The starting design was a 64-residue minibinder that laid two helices against a thioredoxin-like protein from Agaricomycotina.

Target sequence: MPMSVYRSEKDGAWESIERRFEGMPLIVFSKTYCPYSRRAKALLASYNLSPAATIVEVDLRDDGDLIKHILTRLTGRGTFPNAILNGVSIGGSDDLHSLHAQGRLQEIIENAGIHTDGG

Starting binder: MSRERVREILEIAREAAREFAERIRERAESGESPEELRRQVMHFLILLMLWVLDKLREEAEASQ

Modelled complex:
């Protein structure tokens, strides 16, 4: 059996993909040079997340424009940063800072199964 | 990039989509709200996108 397609005989194809990303409930699509992306990542990091947010730096990938188009169709947001929590965009930098100021961001993150230790 | 490898990646994605669709049907029958089902579908689509794109990039790098 080729190693590239080998999986546990008990796992289906989606289960195998989902298990790979099981530790990725929070994904932040980001541009390394963008000040808003930097602030969003810093705010999220201040919560000491476990698991940590998965960062996708779209400006470092040759398929970044494709990712942007797909995210626009799926989430309605075509700008960065875009924080996706278990399939729902919880917004960009301003949205995250507003949730934080309201005292709601930690609860939203924890309800998604992510441990926090700060904020 | 090998055509055989690309076909293999896409067949795995197709199989994953079939499995996921069956699970969504089961969850709908068990009473999940339409809003929660939509969230689960969006989660699936984002993860599948990342998986497929990462696999295609890995294959392109291996062929260079």
């Amino acid at each position: 059996m080729p190693m590239s397609v080998y999986r546990s005989e008990k796992d289906g194809a989606w289960e195998s993909i989902e298990r790979r990303f099981e530790g990725m409930p929070l994904i932040v699509f980001s541009k390394t040079y963008c000040p808003y992306s930097r602030r969003a990542k810093a705010l999220l990091a201040s919560y000491n997340l476990s698991p940590a947010a998965t960062i996708v730096e779209v400006d470092l990938r040759d398929d970044g424009d494709l990712i942007k188009h797909i995210l626009t169709r799926l989430t309605g947001r075509g700008t960065f940063p875009n924080a996706i929590l278990n399939g729902v965009s919880i917004g960009g930098s301003d949205d995250l800072h507003s949730l934080h100021a309201q005292g709601r961001l930690q609860e939203i993150i924890e309800n998604a199964g992510i441990h926090t230790d700060g904020g | 990039m090998s055509r055989e490898r690309v076909r293999e990646i896409l067949e795995i994605a197709r199989e994953a989509a079939r499995e996921f669709a069956e699970r969504i049907r089961e969850r709908a029958e068990s009473g999940e709200s339409p809003e929660e089902l939509r969230r689960q579908v969006m989660h699936f689509l984002i993860l599948l996108m990342l998986w497929v794109l990462d696999k295609l990039r890995e294959e392109a790098e291996a062929s260079q």

The binder's second helix made most of the contacts. Its Ile46, Met49 and Leu50 gathered around the target's Phe29, its Leu47 lay against the target's Trp14 and Phe21, and its Asp54 formed a salt bridge with the target's Arg61. The first helix covered the target surface around Trp14.

All structures and binding effects here came from computation, not experiment. Each step mutated the best design so far, the incumbent.

## Step 1: E19R

With E19R in the binder's first helix, binding was predicted to improve. Glu19 had touched the target's Gly12 and Trp14 and hydrogen bonded to the nearby backbone. Arginine kept the Trp14 contact and paired with the target's acidic Asp11. That charge match may have helped, although the whole binder also shifted. E19R became the incumbent.

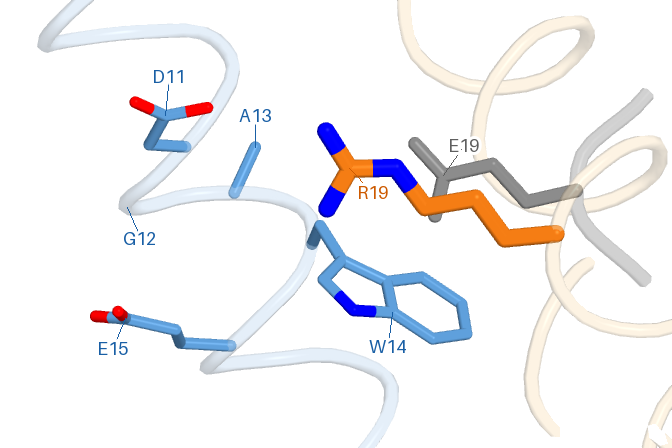
E19R near target Asp11 and Trp14, with the old side chain in gray, the new one in orange and target residues in blue. The close-ups each come from a single predicted structure, whose polar contacts are dashed; the text follows the consensus of the predictions, so the two can differ.

## Step 2: R39E/L45M

No real effect on affinity was expected from R39E/L45M, both in the second helix. Glu39 rested on the target's Val88 as arginine had, and Met45, like leucine, only grazed the target's Leu74. The binder's Arg19 lost its salt bridge at no evident net cost, a reason not to overrate that bond. The incumbent stayed.

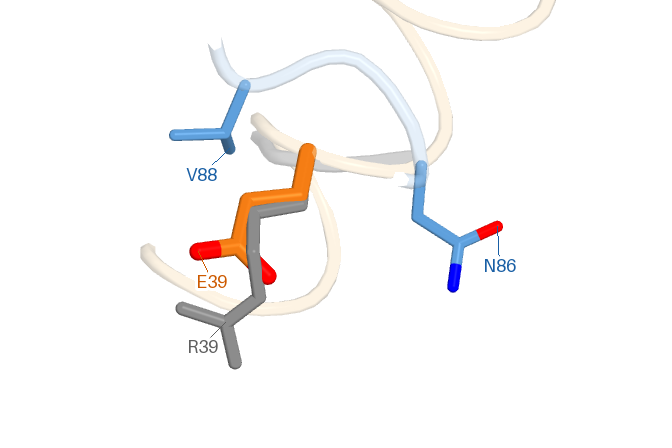
R39E beside target Asn86 and Val88.

## Step 3: R23Q

Checked in silico, R23Q looked like a wash. Arg23, on the binder's first helix, had paired with the target's Glu18, while the shorter, neutral glutamine found no lasting partner. Either that bridge was worth little, or a new contact between binder Leu53 and target Asp63 offset its loss. Arg23 was retained.

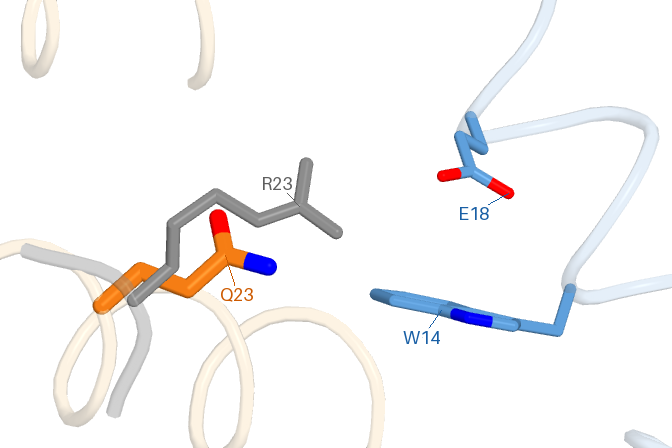
R23Q near target Trp14 and Glu18.

## Step 4: R39G

When R39G was introduced, modelled binding stayed about the same. Removing the side chain gave up packing against the target's Val88 and left only a brush with its Asn86 and Gly87. Arginine apparently contributed little at this edge of the interface. The mutation was not kept.

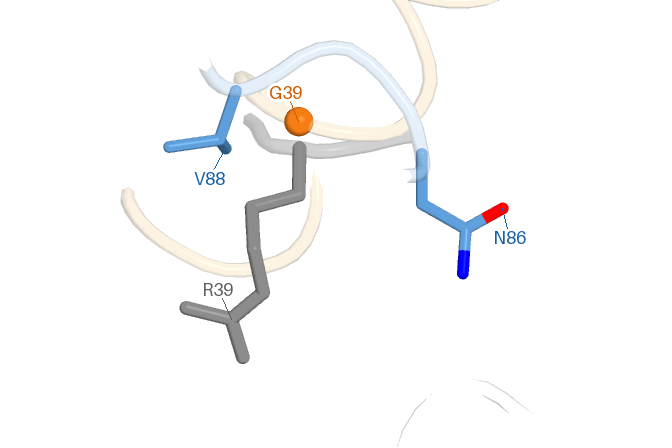
R39G next to target Asn86 and Val88.

## Step 5: L47R

The predicted effect of L47R on affinity was severely detrimental. In the incumbent, this second-helix leucine nestled among the target's Phe21, Met24 and Ile27. Arginine still touched the first two and hydrogen bonded to their backbone, but lost Ile27. Those bonds probably could not repay the cost of pulling a charge out of water into a greasy patch. Leucine stayed.

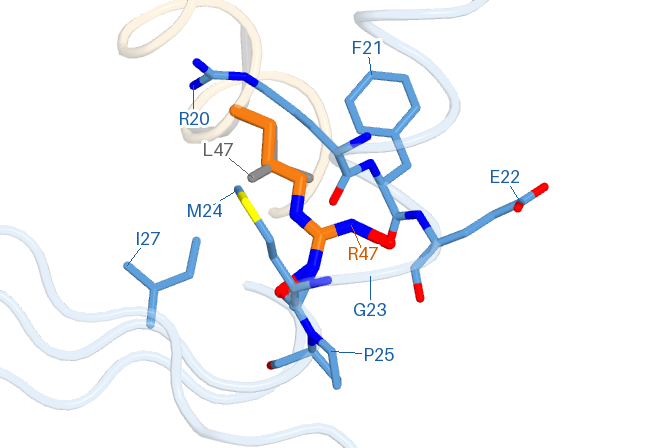
L47R among target Phe21, Met24 and Ile27.

## Step 6: D54L

In silico, D54L looked like a major downgrade. Asp54, farther along the binder's second helix, had bridged two target arginines, Arg20 and Arg61. Leucine has no charge to offer either, a likely reason for the drop. The variant could not be placed reliably on the target, so its contacts were unknown, and it was discarded.

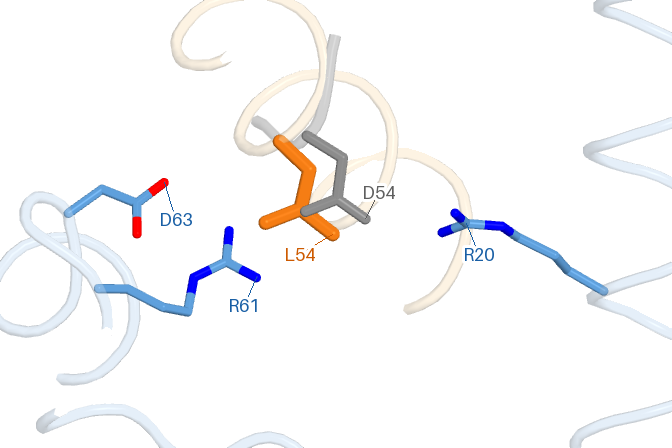
D54L laid onto the earlier design's pose, near target Arg20, Arg61 and Asp63.

## Step 7: L45A

With L45A in the binder, binding was expected to hold roughly steady. Leucine had only skimmed the target's Leu74, and alanine made no persistent contact, so trimming this side chain seemed to remove little of value. The incumbent was unchanged.

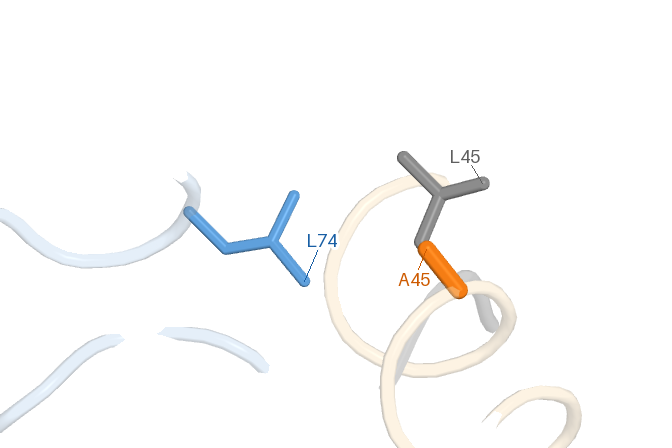
L45A opposite target Leu74.

## Step 8: L48M

The computed effect of L48M on affinity was negligible. The flexible methionine settled against the target's Ile17, which this second-helix leucine had scarcely reached. The closer contact brought no clear benefit, and Leu48 remained in the binder.

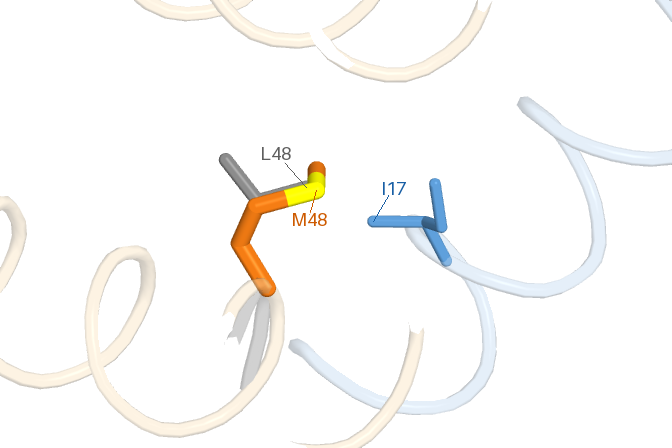
L48M beside target Ile17.

## Step 9: L50W

Once modelled, L50W looked like a downgrade. The binder's Leu50 had sat on Phe29 and Val56 in the target's strands. Tryptophan kept Val56 and reached the target's Met24 and Thr54, but left Phe29. Its large ring may have been a poor fit for leucine's spot, and extra packing by the binder's Ile46 and Leu53 did not compensate. The mutation was dropped.

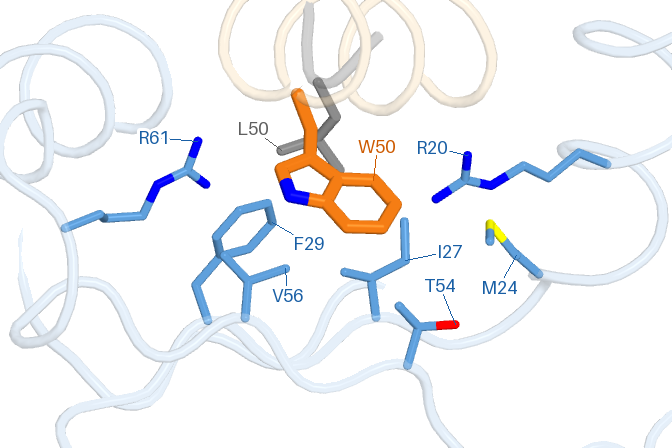
L50W among target Met24, Phe29, Thr54 and Val56.

## Step 10: E15D/L47F

Introducing E15D/L47F improved predicted binding. On the first helix, Asp15 brushed the target's Lys10, where glutamate had made no stable contact. On the second, Phe47 kept the target's Phe21 and Met24 and traded Ile27 for Ile17 and Arg20. An aromatic ring plausibly suited this largely nonpolar surface, but the mutations arrived together and neither could take sole credit. Both entered the incumbent.

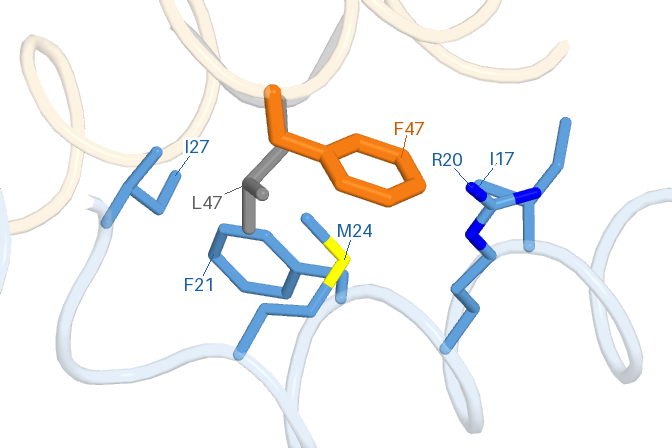
L47F among target Ile17, Arg20, Phe21, Met24 and Ile27.

## Step 11: F47W

For F47W, no appreciable change in affinity was predicted. Tryptophan gave up the target's Ile17 while reaching its Ile27 and Thr54. Meanwhile, the binder's first helix gained contacts with the target's Glu9 and Lys10 and lost some with Trp14, Ile17 and Glu18. The exchanges may have cancelled out, and the incumbent kept Phe47.

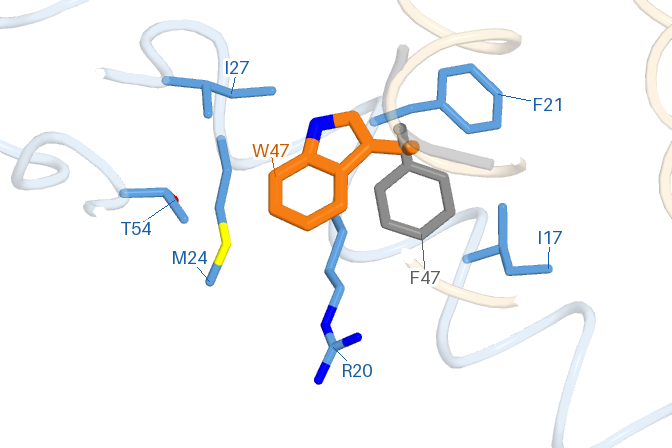
F47W near target Ile17, Phe21, Ile27 and Thr54.

## Step 12: R19E/F47L

The double reversion R19E/F47L came out of the calculation as a downgrade. Glu19 recovered its backbone hydrogen bonds, but gave up the bridge to the target's Asp11 and sat near the like-charged Glu15 of the target. Leu47 touched only the target's Trp14 and Phe21. Charge repulsion and thinner packing could both have contributed. The incumbent held.

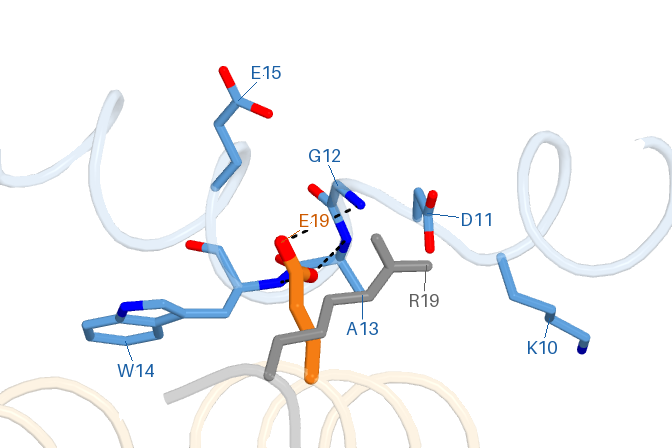
R19E near target Asp11, Trp14 and Glu15.

## Step 13: L45K

When L45K went into the binder, binding was predicted to strengthen. Leu45 had no consistent contact in this incumbent, whereas lysine lay against the target's Leu74. Lysine can pack with its carbon chain while leaving its charged tip in water, which may have suited this rim position. The binder's His43 also gained a hydrogen bond to the backbone of target Gly87, so the benefit could have been indirect. L45K was carried forward.

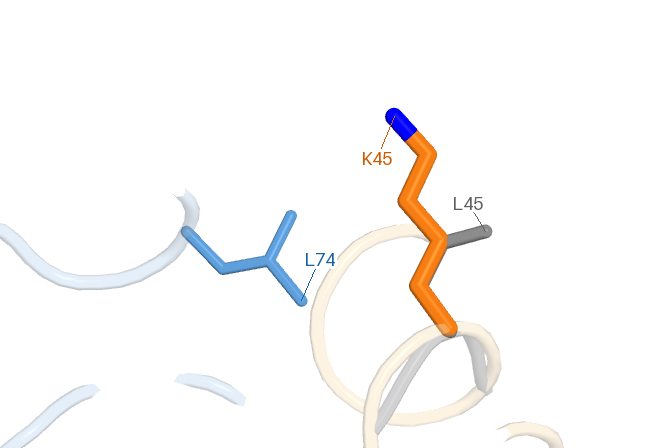
L45K beside target Leu74.

## Step 14: R39N/F47V

The modelled effect of R39N/F47V on affinity was beneficial. Asn39 kept the contact with the target's Val88, while the smaller Val47 held on to the target's Arg20 and Phe21 but lost Ile17 and Met24. These local contacts did not explain the gain. It may have come from the first helix, where binder Arg5 now paired with target Glu9 and binder Glu8 touched target Tyr6. Both mutations joined the incumbent, their separate contributions unknown.

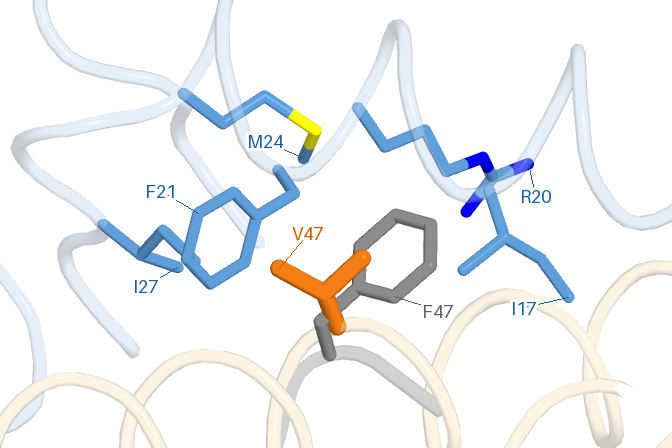
F47V among target Ile17, Arg20, Phe21 and Met24.

## Step 15: H43D/L50N

Checked computationally, H43D/L50N looked like a steep downgrade. The binder's His43 had touched the target's Phe21 and Asn86 and hydrogen bonded to the Phe21 backbone, while its Leu50 had covered the target's Ile27, Phe29 and Val56. No trustworthy pose emerged for the variant. An acid beside an aromatic ring, a polar amide on hydrophobic strands, or both might have been responsible. Neither mutation was kept.

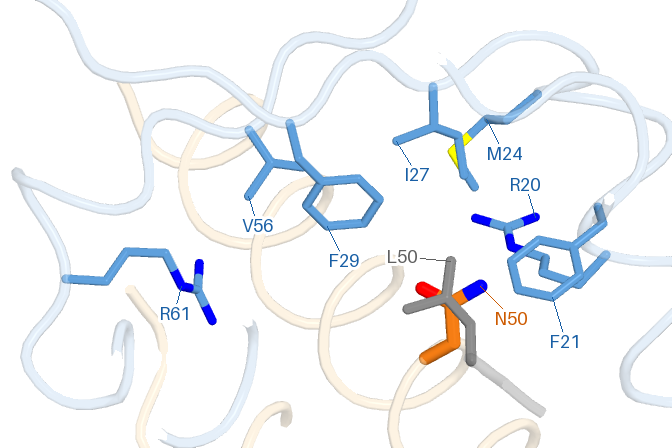
L50N with target Ile27, Phe29 and Val56.

## Step 16: A16K

With A16K in the first helix, binding was predicted to weaken. Alanine had rested on the target's Trp14. Lysine kept that contact, reached the target's Ile17 and formed a salt bridge with its Glu18. However, binder Glu11 lost its bridge to target Lys10, and binder Ile12 left target Glu9. The longer side chain may have nudged the helix out of a better position. Alanine stayed.

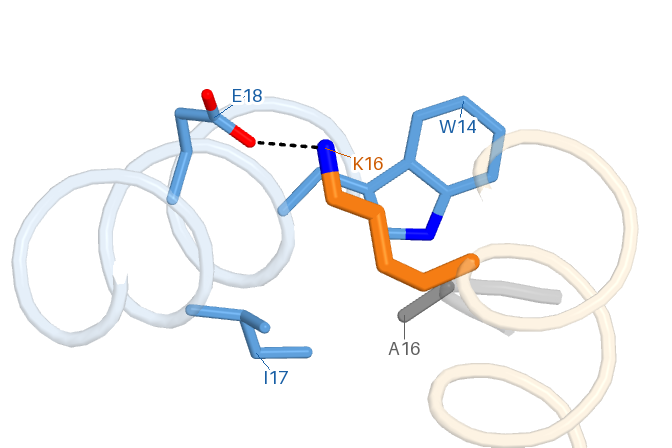
A16K near target Trp14, Ile17 and Glu18.

## What the target wants from a binder

The best design overall carried E15D/E19R/R39N/L45K/L47V. It was predicted to bind far better than the starting design, with a confidently modelled interface.

Final binder: MSRERVREILEIARDAARRFAERIRERAESGESPEELRNQVMHFKIVLMLWVLDKLREEAEASQ

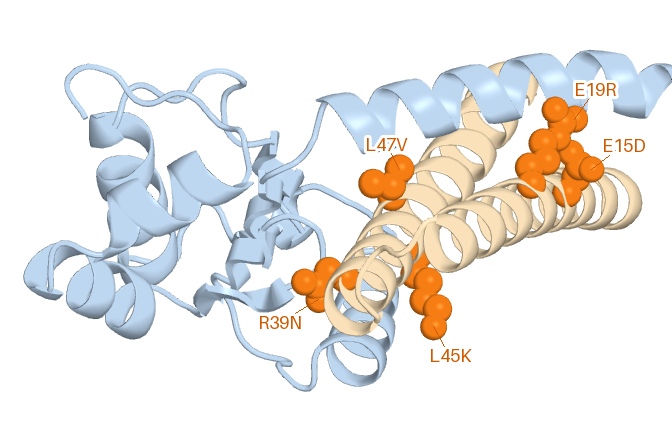
The final complex, with the target in pale blue, the binder in pale orange and side chains that differ from the start as orange spheres.

The predictions favored a nonpolar face on the binder's second helix, with Ile46, Met49 and Leu50 around the target's Phe29, and Phe44 and Trp51 against the target helix bearing Ile17. Binder position 50 preferred leucine to the bulkier tryptophan. Position 47 accepted hydrophobic side chains from valine to tryptophan, but fared very poorly with arginine. Beside this core, the models favored an acid at binder position 54, facing the target's Arg20 and Arg61.

On the first helix, the favored designs kept a small alanine at 16 against the target's Trp14 and an arginine at 19 near the target's Asp11. The margins were more forgiving: binder positions 23, 39 and 48 tolerated the substitutions tried, and 45 benefited from lysine. The changes to avoid most, by these predictions, were putting a positive charge at 47, replacing the acid at 54 with a nonpolar residue, and swapping the binder's His43 and Leu50 together for short polar side chains.